Side-chain swaps in an antibody against the RimO TRAM domain

The starting design is an antibody Fv: VH: QVQLVQSGAEVKKPGSSVKVSCKASGGTLGHPYINWVRQAPGQGLEWMGGIWLLSGTPNYAQKFQGRVTITADKSTSTAYMELSSLRSEDTAVYYCARVHRTRGRGYTQQEVWGQGTTVTVSS VL: QSVLTQPPSASGTPGQRVTISCSGSSSNDEYSGINWYQQLPGTAPKLLIYDDDERPSGVPDRFSGSKSGTSASLAISGLQSEDEADYYCAALDLDTQDKVFGGGIKLTVL

Its target is the TRAM domain of the ribosomal protein uS12 methylthiotransferase RimO from Prochlorococcus marinus: QSYVGSKMKILVEKISDNNELIGRSYNFAPEIDGTVILSVKDKIDLKNYSGKFVEANISFADEYDLYGETLK

Computed backbone of the complex, before any changes:
């Protein structure tokens, strides 16, 4: 819950069959250990996101995972 | 345990619209994404679109762009799919499905499917 | 253009291991994992495998998935009469962002 409303830099690891970017937080929130699941705000080239960083707003958290949306 | 209960069967005339509901029972719609999939008699599965519940942002299959509208109402735990300008080839069973994660890191995922709603389009 | 191709039918006998295939374009296979669905007659589909080889809780381990190149497979070991169903593969087409299902394969248990 403490991460809700935060802007975070997320390393994308894969893309789900539900139009989701799945990744993990990278280095700016050292206590974050879970998966980050992002909707894509704008239609962008999904094929090239794997292995790259995106900026995202975090809007929801459950026990282990963070959820949000890309800034672009 | 969450179940998705869909609205009842409908018979529609060509040119009209249908709006199918999908209500969470035993919980909420949850997170984060609801898919809509249809199946014409004797045919395979066809994705129509979905909705990201946190933002309310829909995604539509290219084939249905302009004819389908997908929405959700968190206060009633209900998702909706509306298909307009109905034709006989829109006769199908319409399913909603919710992705559900049961453990962190996205390690274990399940899908919960509604029972399906039969829509028959005939004159 | 992304197309997931499945043979129309397959068969096996009780206790046998059977493998069901799904072929797609290589561009989609690198970025979205393959899901597998079982559909028993008159029922909604059920997710068996997600992300190529992951099994939801409650799905028996005799169901397994794999992917090699542009081809994905669902294996069913210890085949049972209850496994007679239609099986669909599915993935996100990363170019169109449409979810795509294969045409389905009817598995008969003899």
């Amino acid at each position: 819950q403490s991460y809700v409303g935060s802007k975070m830099k997320i390393l994308v690891e894969k893309i789900s069959d539900n139009n989701e970017l799945i990744g993990r937080s990278y280095n700016f929130a050292p206590e974050i250990d879970g998966t980050v699941i992002l909707s894509v705000k704008d239609k962008i080239d999904l094929k090239n996101y794997s292995g790259k960083f995106v900026e995202a707003n975090i809007s929801f958290a459950d026990e282990y995972d963070l959820y949000g949306e890309t800034l672009k | 345990q969450v179940q998705l209960v869909q609205s009842g069967a409908e018979v529609k005339k060509p040119g009209s619209s249908v709006k199918v509901s999908c209500k969470a029972s035993g919980g909420t719609l949850g997170h984060p994404y609801i898919n809509w999939v249809r199946q014409a008699p004797g045919q395979g599965l066809e994705w129509m679109g979905g909705i990201w519940l946190l933002s309310g942002t829909p995604n539509y299959a290219q084939k249905f762009q302009g004819r389908v509208t997908i929405t959700a109402d968190k206060s009633t735990s209900t998702a909706y799919m509306e298909l307009s300008s109905l034709r006989s080839e829109d006769t199908a069973v319409y399913y909603c499905a919710r992705v559900h994660r049961t453990r962190g890191r996205g390690y274990t995922q399940q899908e919960v499917w509604g029972q399906g709603t039969t829509v028959t389009v005939s004159s | 253009q992304s197309v997931l191709t499945q043979p129309p039918s397959a068969s096996g006998t009780p206790g046998q291991r059977v493998t069901i295939s799904c072929s797609g374009s290589s561009s989609n296979d690198e970025y979205s994992g393959i899901n597998w669905y079982q559909q028993l007659p008159g029922t909604a589909p059920k997710l068996l495998i997600y992300d190529d080889d992951e099994r939801p809780s409650g799905v028996p381990d005799r169901f397994s998935g794999s992917k090699s190149g542009t081809s994905a497979s669902l294996a069913i070991s210890g085949l049972q009469s209850e496994d007679e169903a239609d099986y669909y593969c599915a993935a996100l087409d990363l170019d169109t962002q449409d979810k795509v299902f294969g045409g389905g394969i009817k598995l008969t248990v003899l």

H: and L: mark heavy- and light-chain residues, numbered sequentially along each chain; target residues have no prefix. All structures are modelled, and all outcomes are predicted from them rather than measured.

Initially, H:H31 and H:L54 rest against the aromatic pair F60 and Y67, while H:W52 covers E20 and the strand from I37 to S39. The third light-chain loop reaches N19, K43, L46 and K47. Salt bridges include H:R101 to E20, L:D51 to K14 and L:K99 to D17.

1. H:G30N + H:R101W + L:Q97S ranks lower than the start. H:N30 reaches F60, Y67 and D62, and H:W101 trades the E20 salt bridge for a hydrogen bond and broader packing. However, H:L54 leaves the aromatic pair and L:S97 no longer leans on K43, losses that may outweigh the gains.

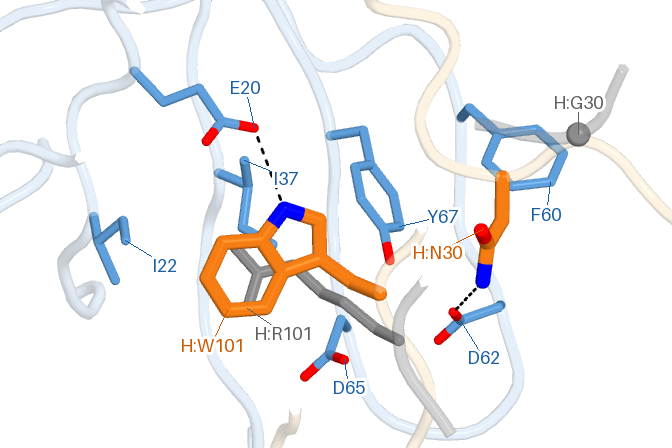
H:R101W and H:G30N near E20, I37 and F60, with old side chains gray, new ones orange and target residues blue. Each close-up shows one of several predicted models, with close polar atoms joined by dashes; the text counts only contacts that most of the models share.

2. H:G30N + H:H31R + H:L54G + L:G33A is predicted to be tolerated, without improving on the start. The antibody repositions, and both H:31 and H:54 give up F60 and Y67. Compensation may come from H:R103 covering that pair, H:R31 pairing with E69, and L:A33 hydrogen-bonding to I15, backbone to backbone.

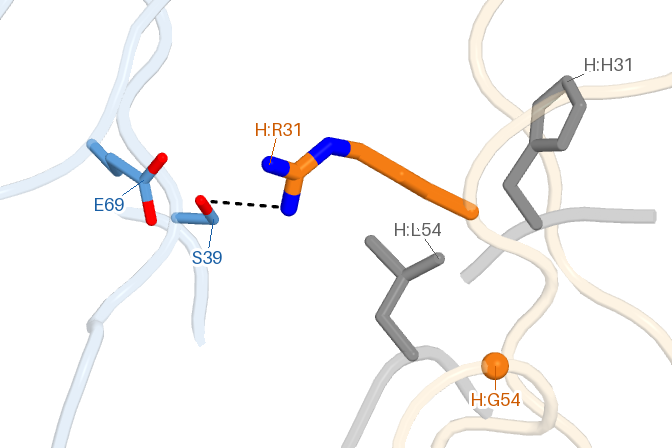
H:H31R and H:L54G near S39 and E69, with the old binder superposed on the new pose.

3. H:G30N + H:H31R + H:P32A + L:L92A ranks about level with the start, which remains the running best. In an altered pose, H:A32 loses Y67 and L:A92 only grazes D17 and N19. New contacts, including a hydrogen bond from the H:P58 backbone to K43, may offset this.

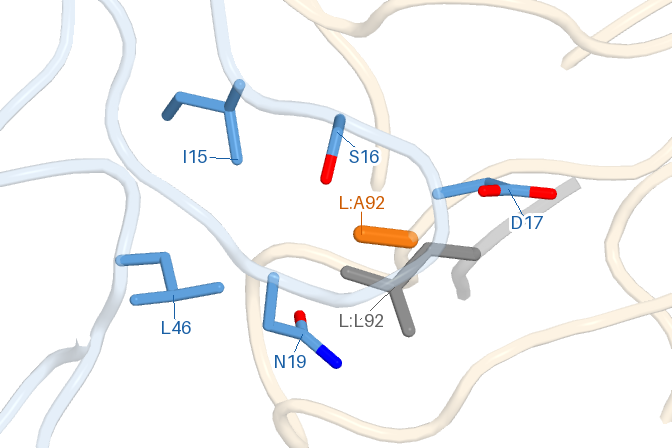
L:L92A beside D17 and N19.

4. With H:Y107L + H:Q110K + L:L92A + L:D98E, the modelled interface improves, giving a new running best. L:E98, one methylene longer than aspartate, forms a salt bridge with K43, which also gains hydrogen bonds to H:N59 and the H:Y60 backbone. L:A92 still meets D17, and neither heavy-chain swap makes lasting contact. The network around K43 plausibly explains the gain.

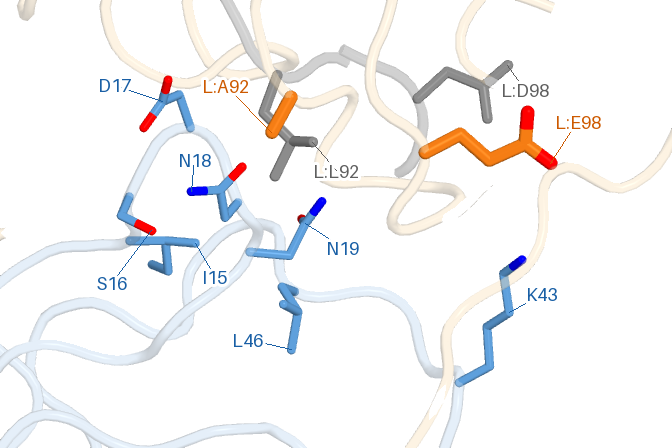
L:L92A and L:D98E near D17, N19 and K43.

5. H:W52Q + H:L54I + H:N59Y + L:D93H probably ranks below mutant 4. H:Q52 hydrogen-bonds to E20 instead of covering it with a ring, and H:I54 keeps Y67 but loses F60. H:Y59 bonds to the V40 backbone rather than K43, so both packing and the lysine's network may suffer.

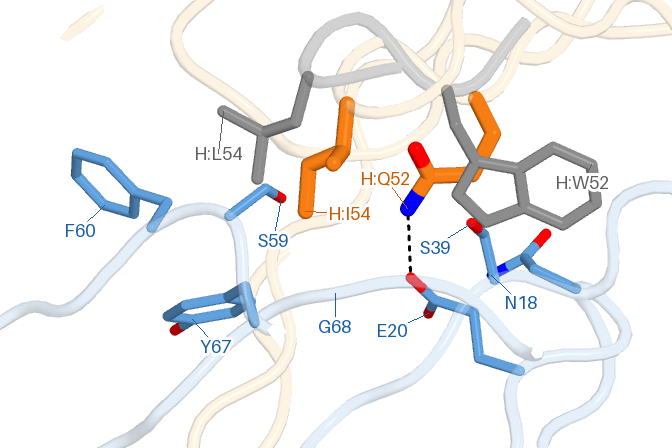
H:W52Q and H:L54I near E20, S39, F60 and Y67.

6. H:G30S + H:Y33R + H:H100E is probably disfavored by the calculation. H:R33 lies against N18 as the tyrosine did, and the other two positions contribute little contact. These local changes explain little, though the hydrogen bonds from H:N59 to K43 and H:T57 to E69 disappear.

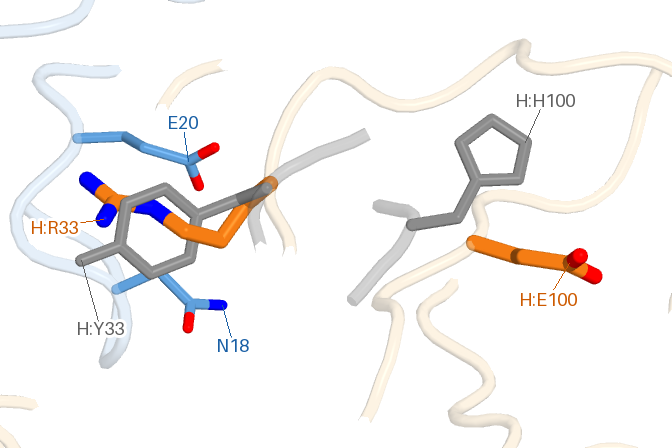
H:Y33R and H:H100E with N18 and E20.

7. H:N59E + H:R103T + L:L94V is predicted to impair binding severely. Despite its complementary charge, H:E59 loses the bond to K43. The shorter L:V94 gives up K47 and a backbone hydrogen bond with L46. H:T103 adds a hydrogen bond to D65, apparently too little to compensate.

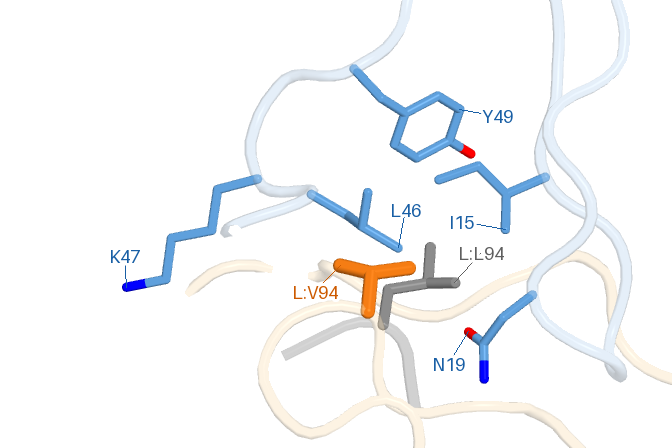
L:L94V beside I15, L46 and K47.

8. With H:S55Y + L:L94H + L:Q97Y + L:E98W, the modelled interface probably deteriorates. H:Y55 spreads over S39, S59, G68 and E69, and L:Y97 stays against K43 and L46. But L:W98 cannot form the K43 salt bridge, and L:H94 loses K47. Added aromatic surface may not repay these losses.

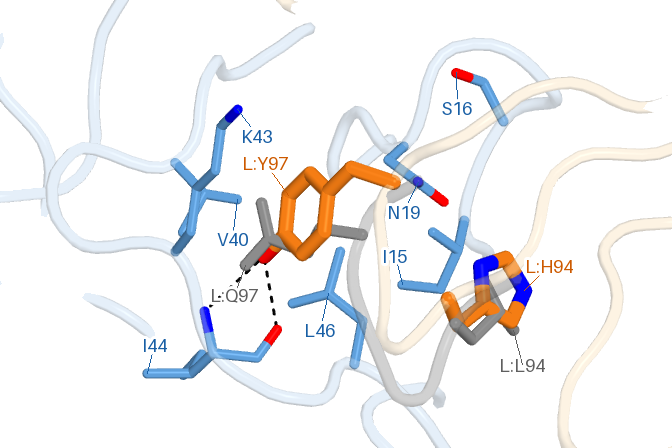
L:Q97Y and L:L94H near N19, K43 and L46.

9. The calculation disfavors H:G30S + H:L54F + H:Q109Y + L:P56A. H:F54 touches F60 but not Y67, whereas leucine spanned both. Yet H:Y109 gains hydrogen bonds to D17 and N18, and H:R101 regains its E20 salt bridge, so the contacts do not clearly explain the result.

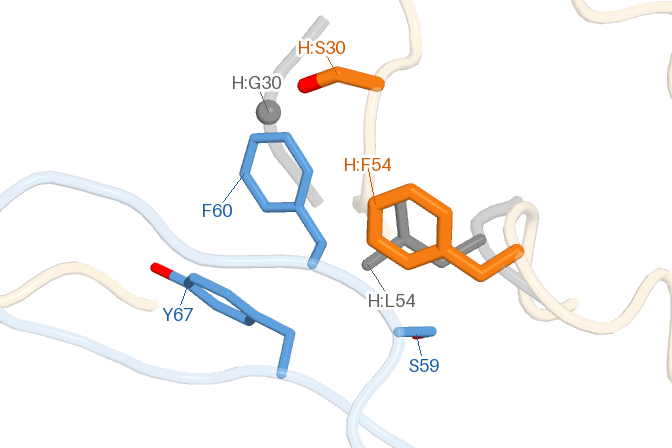
H:L54F and H:G30S with S59, F60 and Y67.

10. L:S32T + L:G33L + L:Q97S is predicted to improve binding and replaces mutant 4 as the running best. Where glycine only brushed D17, L:L33 lies along K14, I15 and S16 and pairs its backbone with I15. The smaller L:S97 retains hydrogen bonds to N19 and I44. Engaging the I15 strand is a plausible benefit, though no swap is isolated.

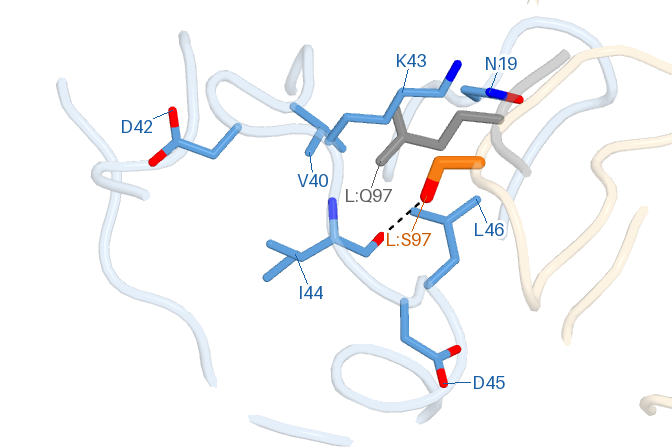
L:Q97S among N19, K43, I44 and L46.

11. H:Y33T + L:D29N + L:L33A leaves the ranking essentially unchanged from mutant 10. As the antibody resettles, H:T33 exchanges packing against N18 for a hydrogen bond to E20, and L:N29 bonds to S50. L:A33 covers less of the strand but keeps the I15 backbone bond, which evidently needs no large side chain.

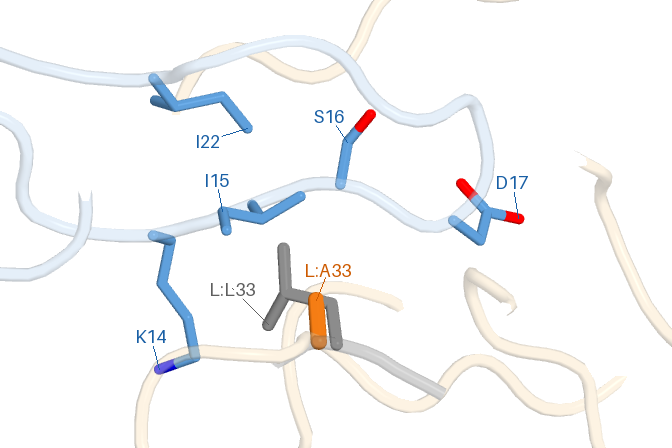
L:L33A beside K14, I15 and S16.

12. H:H31R + H:R101W + L:D29N + L:L33A is predicted to be roughly neutral, so mutant 10 stays. H:W101 gives up the E20 salt bridge but hydrogen-bonds to that residue and covers I22 and I37. H:R31 trades Y67 for a salt bridge with D62. These exchanges appear to balance.

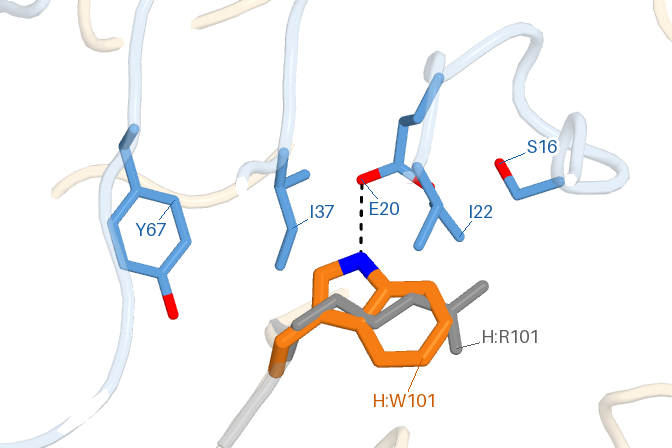
H:R101W near E20, I22 and I37.

13. H:Y33T + H:R101W + L:D29N + L:L33A ranks slightly higher than mutant 10 and becomes the running best. H:W101 contacts S16, E20, I22, I37 and Y67, and both it and H:T33 hydrogen-bond to E20. Only H:R101W separates this from mutant 11, suggesting a small benefit from an indole that offers both nonpolar surface and a hydrogen-bond donor. Mutants 1 and 12 caution that the accompanying swaps matter.

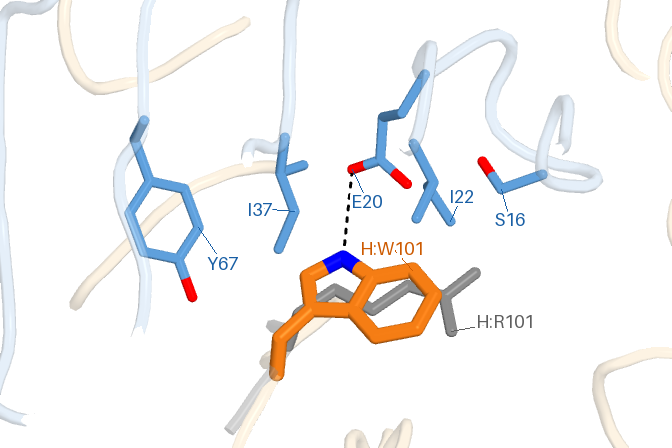
H:R101W among S16, E20, I22, I37 and Y67.

14. H:N59W + H:V99Y + L:L94Q is predicted to be strongly damaging relative to mutant 13. H:W59 touches K43 without hydrogen-bonding to it, and polar L:Q94 loses the leucine's hydrophobic contact with I15 and L46. H:Y99 reaches D17, but H:T33 loses its E20 bond, perhaps displaced by the added bulk.

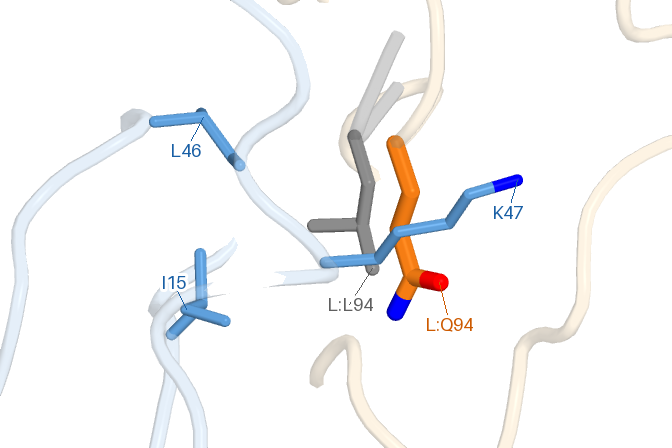
L:L94Q near I15, L46 and K47.

15. H:V99Y + L:A92Q + L:S97N + L:E98L ranks far lower. H:Y99 engages E20 instead of N18, L:Q92 adds hydrogen bonds to N19, and L:N97 preserves the serine's bonds. Meanwhile H:W52 loses L38, Y67 and E69, suggesting that larger residues near N19 and E20 disturb the fit elsewhere.

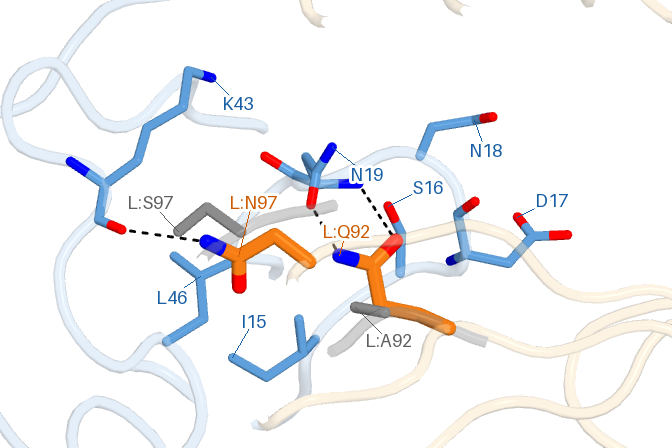
L:A92Q and L:S97N near D17, N19, K43 and L46.

16. With H:W101R + L:T32S + L:A92L, all returns to starting residues, the modelled interface deteriorates sharply. H:R101 keeps I22 and I37 but sits near the like-charged K14 without pairing with E20, and H:T33 also loses E20. L:L92 adds contact with D17. Charge repulsion and lost hydrogen bonds may contribute, although the swaps cannot be separated.

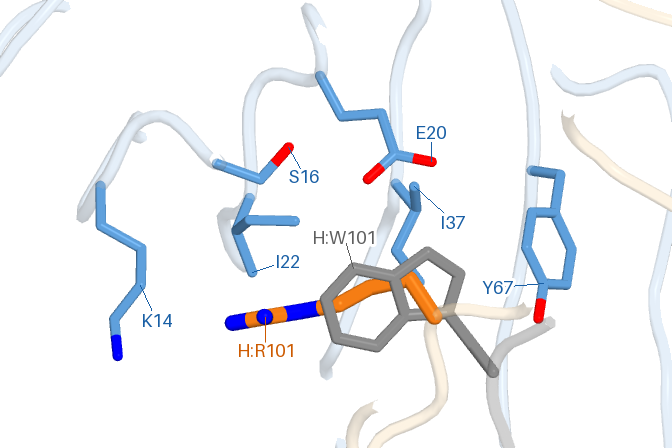
H:W101R near K14, E20, I22 and I37.

17. H:H31L + H:N35L + H:W52Y + H:S55R is heavily disfavored by the calculation. H:L31 and H:L54 come away from F60 and Y67, H:L35 cannot keep the hydrogen bond to N18, and H:Y52 covers much less than tryptophan. A salt bridge from H:R55 to E69 seems insufficient to replace these contacts.

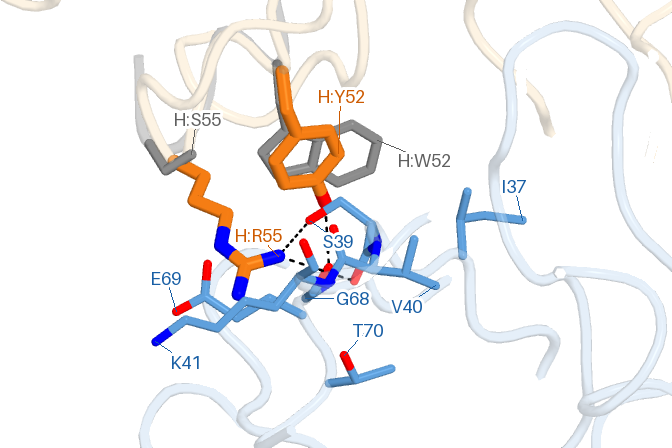
H:W52Y and H:S55R near S39, G68 and E69.

The overall best is mutant 13: VH: QVQLVQSGAEVKKPGSSVKVSCKASGGTLGHPTINWVRQAPGQGLEWMGGIWLLSGTPNYAQKFQGRVTITADKSTSTAYMELSSLRSEDTAVYYCARVHWTRGRGLTQKEVWGQGTTVTVSS VL: QSVLTQPPSASGTPGQRVTISCSGSSSNNEYTAINWYQQLPGTAPKLLIYDDDERPSGVPDRFSGSKSGTSASLAISGLQSEDEADYYCAAADLDTSEKVFGGGIKLTVL

It carries H:Y33T + H:R101W + H:Y107L + H:Q110K + L:D29N + L:S32T + L:G33A + L:L92A + L:Q97S + L:D98E. It ranks far above the start, with moderate confidence in its modelled interface.

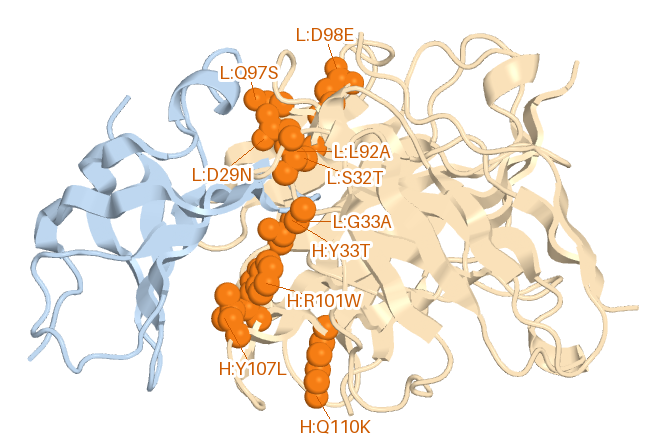
The final complex, with the target pale blue, the binder pale orange and side chains that differ from the start as orange spheres.

Because the swaps come in groups, the preferences at each position are inferences. On the heavy chain, the predictions favor broad rings at H:W52 and H:W101 over the surface around E20 and I37, with H:H31 and H:L54 covering F60 and Y67. They also favor neutral hydrogen-bonding partners: H:T33 alongside H:W101 for E20, H:N35 for N18 and H:N59 for K43.

On the light chain, they favor alanine or leucine at L:33 with its backbone paired to I15, a small residue at L:92, and leucine at L:94 against I15, L46 and K47. The best design also retains complementary charges facing K14, D17 and K47. The combinations to avoid, by these predictions, put tyrosine at H:99, enlarge L:A92, or replace H:W52, H:N59 or L:L94, even when the new side chains add contacts of their own.